User: The target is an Hpt domain-containing protein from Blautia, possibly just one domain of it.

Its sequence is: MNLAECYGEMGADYQGTMQRLCSEKLIERIVLKFLEDPSFGQLQEGLEMHNHQQAFQAAHTLKGISQNLGFTKLGEASAELTDSLRKALDSTAYVQFEQVKSEYTTAIRTIEKYREGK

The starting nanobody is: QVQLVESGGGLVQAGGSLRLSCAASGSFSPNGIIGWYRQAPGKQRELVAAIFGHLLEIYADSVKGRFTLSRDNAKNTVYLQMNSLKPEDTAVYYCNVNANGIYWGQGTQVTVSS

Folding the sequences together gives this model.
């Protein structure tokens, strides 16, 4: 599986990301580094501990990273959660977190599959 | 929204050093991708070095070990320290920010004489 196919499997925007970053080698290195990003874990922990500030900061970070990488689905889910958390930590945020978790899990699994098949 | 101003370019002998600066008129997203690209006459713009948030510094193979990125968040400024310069490094150097938009500086000329 090549990098474009990895993006396709995730429903991510490879063409737009290539236009912005102008280097497939750069995109590959950032995508693999995403596997080490702590933001999702910090978000999950923040929500579990009812730590509003930690949850908001982590969601905001995950949103930004996802948008820069062209991870459209994860970026949109993270943006929605970030907007809710800007206002309050309530049941809406916990429901929205499930979509973030689903998109994050898909992204990680797909990137790991890409890395293993290289 | 955000203006980028490059500085620090100039004429230098081979083996010399220059430090490029990219100052922003506003705050960068901490999760943005900030990079230096260069373009020699008649060639396509190429990546020199980039920072992705706090996760990664990336360098083109041709500049590894010679160029170093750094960031001063208090000044909203990114630096490119260029050591052991070669004539092949001669180009216009552009600062680029990918965050809540795509922003380019106007470029700064670096000329390395033999």
């Amino acid at each position: 599986m090549n990098l474009a196919e990895c993006y396709g499997e995730m429903g991510a925007d490879y063409q737009g990301t290539m236009q912005r970053l102008c280097s497939e080698k750069l995109i590959e290195r950032i995508v693999l580094k995403f596997l080490e990003d702590p933001s999702f874990g910090q978000l999950q922990e923040g929500l579990e501990m009812h730590n509003h500030q930690q949850a908001f900061q982590a969601a905001h970070t995950l949103k930004g990273i996802s948008q820069n990488l062209g991870f459209t689905k994860l970026g949109e889910a993270s943006a929605e959660l970030t907007d809710s958390l800007r206002k309050a930590l309530d049941s809406t945020a916990y429901v929205q977190f499930e979509q973030v978790k689903s998109e994050y899990t898909t992204a990680i699994r797909t990137i790991e599959k890409y890395r293993e098949g290289k | 929204q955000v203006q980028l101003v490059e500085s620090g370019g100039g004429l230098v002998q081979a083996g010399g050093s220059l430090r490029l600066s990219c100052a922003a008129s506003g705050s960068f997203s901490p999760n943005g991708i900030i990079g230096w690209y260069r373009q020699a006459p008649g060639k396509q713009r190429e990546l020199v070095a980039a920072i992705f948030g706090h996760l990664l510094e990336i360098y083109a193979d041709s500049v590894k070990g010679r160029f170093t990125l750094s960031r001063d968040n208090a000044k909203n400024t990114v630096y490119l320290q260029m050591n052991s310069l070669k004539p092949e490094d001669t180009a216009v150097y552009y600062c680029n920010v990918n965050a809540n938009g795509i922003y380019w500086g106007q470029g700064t000329q670096v000329t390395v004489s033999s």

Where is the site?

Expert: It is a mostly helical surface, where the target's hydrophobic Leu21, Leu26, Ile30 and Ile65 lie among charged and polar residues such as Arg20, Lys25, Arg29, Lys33, Asp37 and Asn68. Numbering is sequential along each chain, with no antibody scheme. All structures and binding outcomes here are computed, not measured.

User: The nanobody's Phe52, in CDR2, rests against target Ile30, Ile65 and Leu69. What does Phe52Leu do?

Expert: Predicted affinity is about the same, so the starting design remains the current lead. Leucine keeps only the Ile30 contact, suggesting that the ring's other contacts add little here.

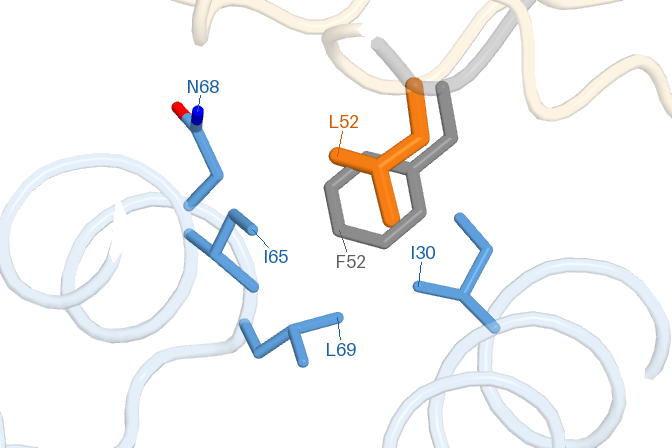
Phe52Leu is shown with the old side chain gray, the new one orange, and target Ile30, Ile65 and Leu69 blue. Throughout, dashed lines are the polar contacts of just the one model drawn; only those that persist from model to model count as bonds in the text.

User: In CDR3, Ala99 grazes target Asn68 and Ile102 lies against target Arg20. How about Ala99Tyr/Ile102Asp?

Expert: This design underperforms in silico and is dropped. Its placement is too uncertain to explain the loss or blame either mutation.

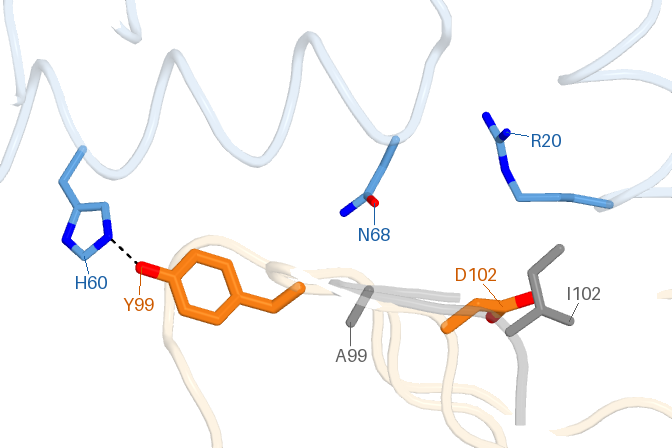
Ala99Tyr/Ile102Asp is shown with target Arg20, His60 and Asn68.

User: And Gly32Lys, at a CDR1 glycine that just brushes target Asn68?

Expert: Predicted affinity holds roughly level, and the current lead stays. Lysine also only brushes Asn68, apparently finding no useful partner, while binder Asn98 loses contact with target Arg20.

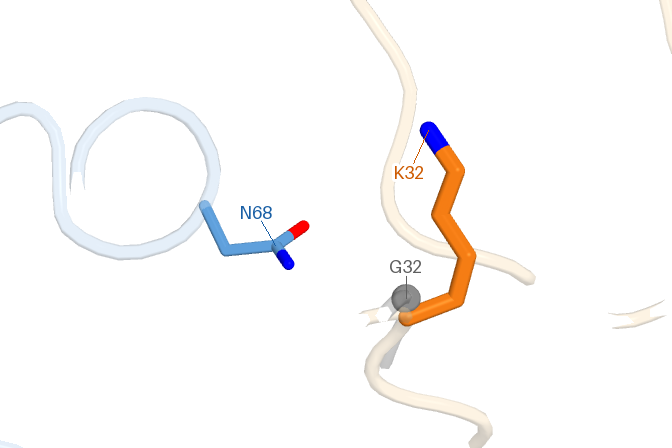
Gly32Lys appears with target Asn68.

User: Binder Leu56 touches target Arg29, Ile30 and Lys33, sharing Ile30 with binder Phe52. What about Phe52Met/Leu56Phe?

Expert: There is little predicted change, and neither mutation is kept. Methionine meets target Ile30, Ile65 and Asn68, while phenylalanine retains Ile30 and Lys33. Both remain hydrophobic, which may explain the tolerance.

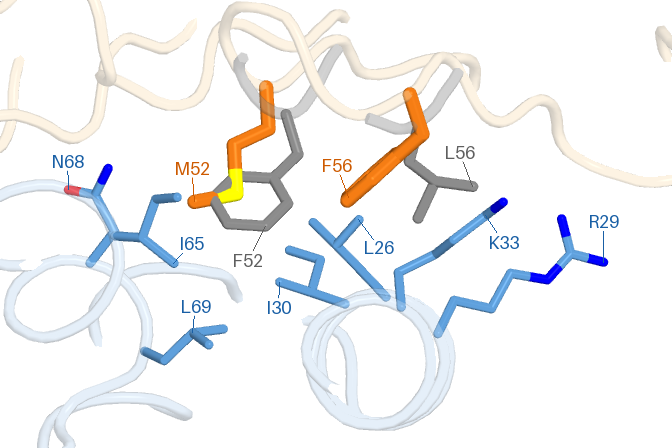
Phe52Met/Leu56Phe is shown with target Arg29, Ile30, Lys33, Ile65 and Asn68.

User: What about Phe52Tyr/Asn98Gln, changing that same ring and a CDR3 asparagine that contacts target Arg20 and Leu21?

Expert: Predicted affinity rises, making this the current lead. Tyr52 sits against target Ile30 and Lys33. Gln98 hydrogen-bonds to the side chain and backbone of target Arg20 and makes a backbone hydrogen bond with target Asn68. Glutamine's extra reach plausibly helps, though this comparison cannot divide the credit.

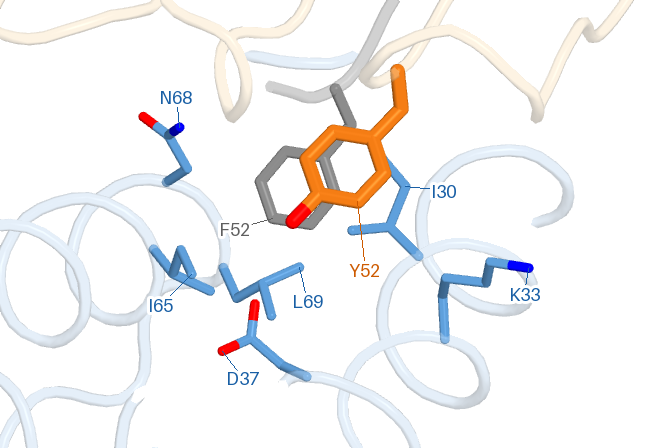
Phe52Tyr is drawn with target Ile30, Lys33, Asp37 and Ile65.

User: Ala50, in CDR2, touches target Leu26. How does Ala50Tyr fare?

Expert: Predicted affinity is lower, so alanine stays. Tyrosine reaches target Leu21 and Ile30 and hydrogen-bonds to Asn68, but the nanobody shifts, and its Ile33 loses Leu21 and Ile30. The bulky ring seems to displace existing packing.

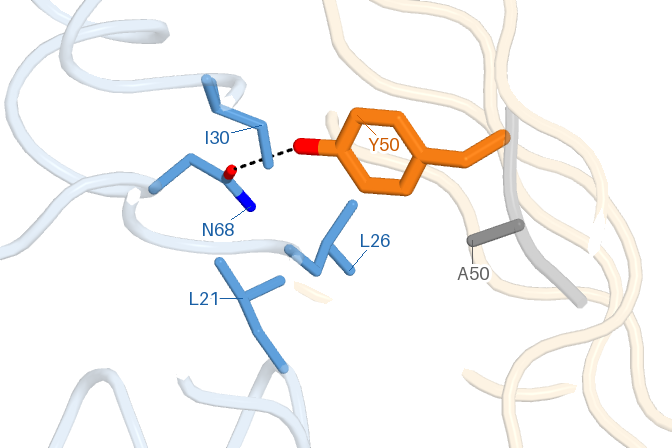
Ala50Tyr is shown with target Leu21, Leu26, Ile30 and Asn68.

User: Binder Tyr52 contacts target Ile30 and Lys33, while binder Tyr59 scarcely reaches target Lys25. What does Tyr52Val/Tyr59Glu do?

Expert: It underperforms in silico and is set aside. Valine keeps only Ile30, and glutamate grazes target Arg29. The nanobody moves, gaining a hydrogen bond from its His54 to target Asp37 but losing CDR1 contacts with target Ile30 and Ile65. The lost packing may outweigh the gains.

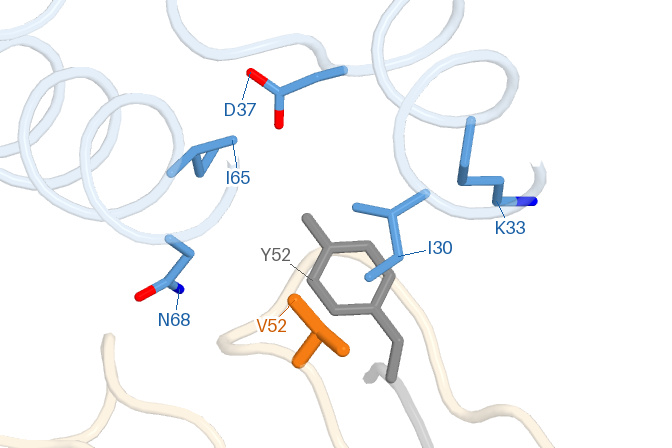
Tyr52Val appears with target Ile30, Lys33 and Asp37.

User: What about Gly32Ala, at the glycine skimming target Asn68?

Expert: It outperforms the current lead in silico and replaces it. Alanine has no consistent target contact. Binder Gln98 gains packing against target Arg20 but loses its Asn68 bond, and binder Tyr52 leaves target Lys33. These contacts do not explain the gain; alanine may steady CDR1 by restricting its backbone.

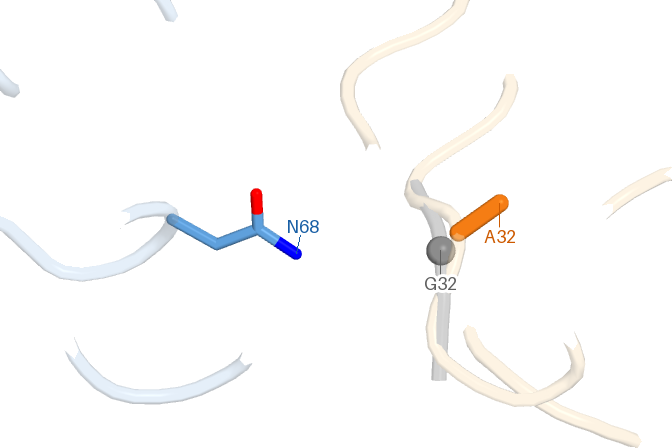
Gly32Ala is drawn with target Asn68.

User: Binder Leu56 now leans on target Arg29. What happens with Leu56Trp?

Expert: Predicted affinity falls sharply, so leucine stays. Tryptophan contacts target Lys33 and Asp37 instead, binder Tyr52 loses target Ile30, and binder Lys64 nears the similarly charged Arg29. The indole is probably too large, given that phenylalanine is tolerated in the earlier pair.

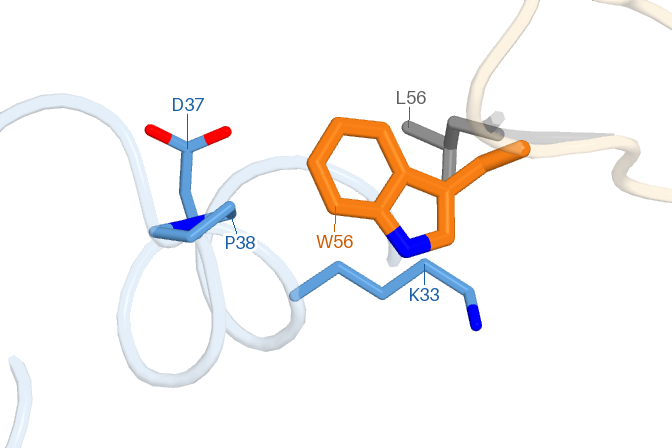
Leu56Trp is shown with target Lys33, Asp37 and Pro38, the old binder overlaid on the new pose.

User: And Tyr52Phe, where the tyrosine currently rests on target Ile30?

Expert: Predicted affinity falls, and tyrosine is retained. Phenylalanine touches both Ile30 and Ile65 of the target, so lost packing is not the explanation. The hydroxyl appears useful, although these contacts do not show why.

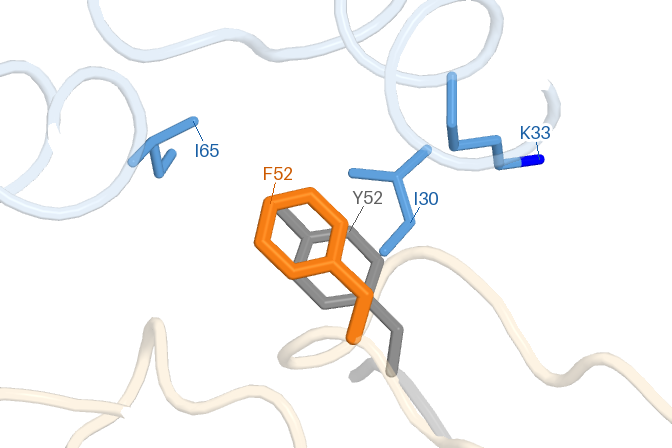
Tyr52Phe appears with target Ile30, Lys33 and Ile65.

User: Ile58, in CDR2, lies against target Lys25, Leu26 and Arg29. What does Ile58Tyr do?

Expert: Predicted affinity is far higher, and this becomes the current lead. Tyrosine has the same partners, but its broad ring may better cover the leucine and the long basic side chains. Elsewhere, binder Asn31 trades target Ile65 and Asn68 for hydrogen bonds to Asp37 and Ser39 and contact with Thr61, which may also contribute.

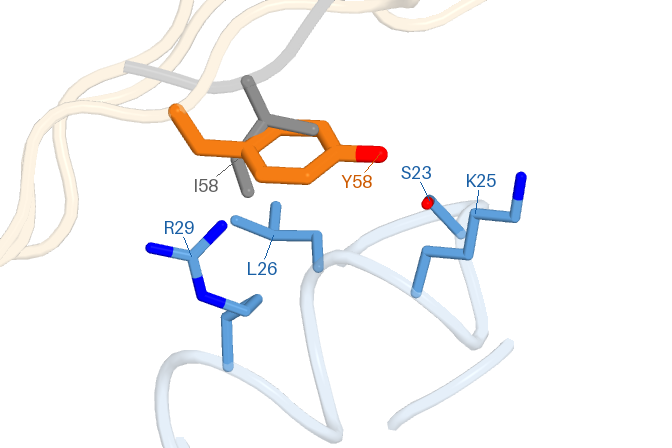
Ile58Tyr is shown with target Lys25, Leu26 and Arg29.

User: Binder Tyr52 now contacts target Ile30, Lys33 and Ile65 and hydrogen-bonds to Asp37. Binder Ile102 still meets target Arg20. How about Tyr52His/Ile102Trp?

Expert: The design underperforms by a wide margin in silico and is discarded. Tryptophan keeps Arg20, but histidine hardly reaches Ile30, and binder Asn31 loses its bonds to target Asp37 and Ser39. The smaller ring at 52 is a plausible cause, though it is not isolated.

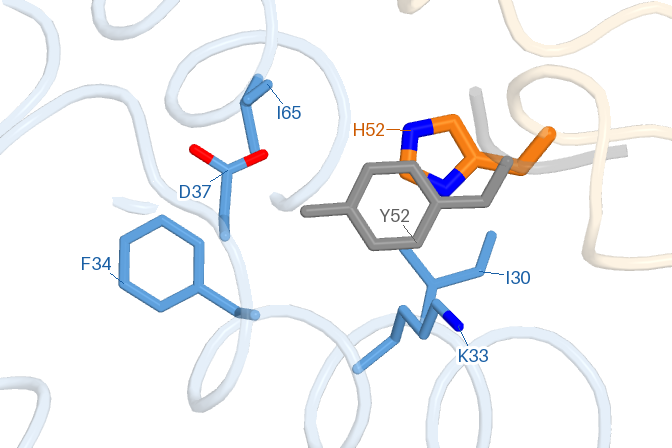
Tyr52His is drawn with target Ile30, Lys33, Asp37 and Ile65.

User: What about Tyr52Ser/Gln98Glu, changing that tyrosine and the glutamine bonded to target Arg20 and Asn68?

Expert: Predicted affinity is much lower, so the current lead stands. No reliable binding geometry emerges. Serine removes the ring and glutamate lacks the amide's hydrogen-bond donor, so either could be responsible.

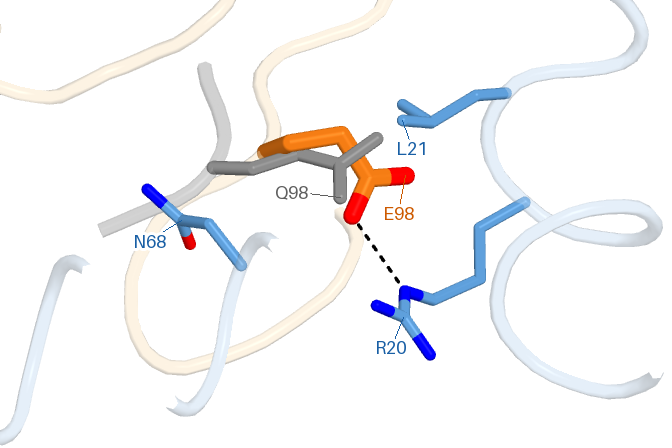
Gln98Glu appears with target Arg20, Leu21 and Asn68.

User: Ile33, in CDR1, touches target Leu21, Ile30 and Ile65, while binder Tyr58 covers target Lys25, Leu26 and Arg29. What follows from Ile33Val/Tyr58Phe?

Expert: Predicted affinity falls steeply, and neither is kept. Valine swaps Ile65 for target Asn68, phenylalanine loses Arg29, and binder Asn31 and Tyr52 both lose their hydrogen bonds to target Asp37. Even small trims apparently disturb the fit, though their separate effects are unknown.

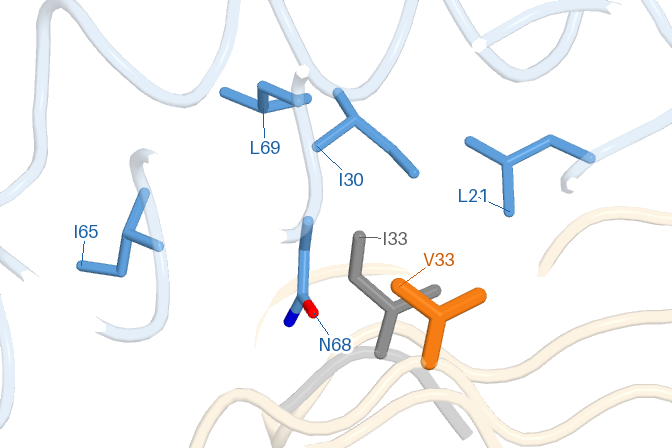
Ile33Val is shown with target Leu21, Ile30, Ile65 and Asn68.

User: Binder Tyr52 and Leu56 both contact target Ile30 and Lys33, among others. What does Tyr52Arg/Leu56Ser do?

Expert: It heavily underperforms in silico and is dropped. The model gives no trustworthy placement. Removing hydrophobic surface and adding positive charge near Lys33 could both hurt.

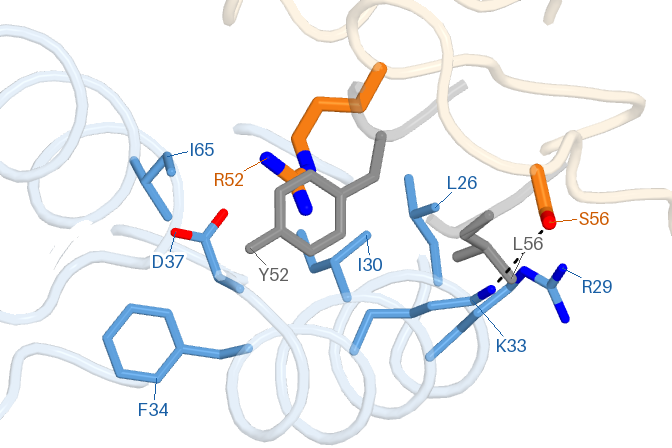
Tyr52Arg/Leu56Ser is drawn with target Arg29, Ile30, Lys33 and Asp37.

User: And Tyr52Met, replacing the ring that spans target Ile30, Lys33, Asp37 and Ile65?

Expert: Predicted affinity is far lower, so tyrosine stays. Methionine keeps only Ile30, and binder Asn31 loses its bonds to target Asp37 and Ser39. Methionine can replace phenylalanine in the earlier pair, but it probably cannot support the polar network that tyrosine joins here.

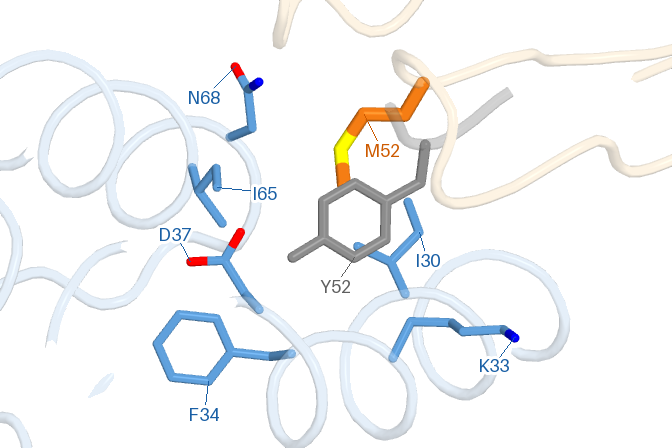
Tyr52Met appears with target Ile30, Lys33, Asp37 and Ile65.

User: Which design is best overall?

Expert: It is Gly32Ala/Phe52Tyr/Ile58Tyr/Asn98Gln, with a confidently modelled interface and far higher predicted affinity than the start.

Its sequence is: QVQLVESGGGLVQAGGSLRLSCAASGSFSPNAIIGWYRQAPGKQRELVAAIYGHLLEYYADSVKGRFTLSRDNAKNTVYLQMNSLKPEDTAVYYCNVQANGIYWGQGTQVTVSS

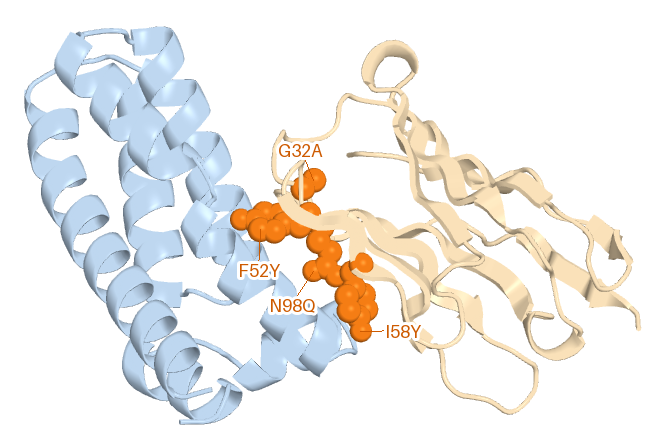
The whole complex shows the target in pale blue, the binder in pale orange and the mutated side chains as orange spheres.

User: What does this target want from a binder?

Expert: The predictions favor a hydrophobic core edged with hydrogen bonds. In CDR2, they favor tyrosine at 58, across target Lys25, Leu26 and Arg29, and tyrosine at 52, covering target Ile30 and Ile65 while bonding to Asp37. Around these sit the binder's small Ala50 and medium-sized hydrophobic Ile33 and Leu56, with Ala32 perhaps steadying CDR1.

At the edges, neutral amides appear to suit: binder Asn31 bonds to target Asp37 and Ser39, and binder Gln98 to the backbone of target Arg20. From the framework, Tyr37 bonds to the backbone of target Leu21, and Asp61 forms a salt bridge with target Lys25.

The predictions disfavor tyrosine at 50, tryptophan at 56, trimming 33 and 58 together, and every tested replacement of Tyr52. Designs adding acidic residues also underperform in silico despite the site's basic side chains, although each carries a second mutation.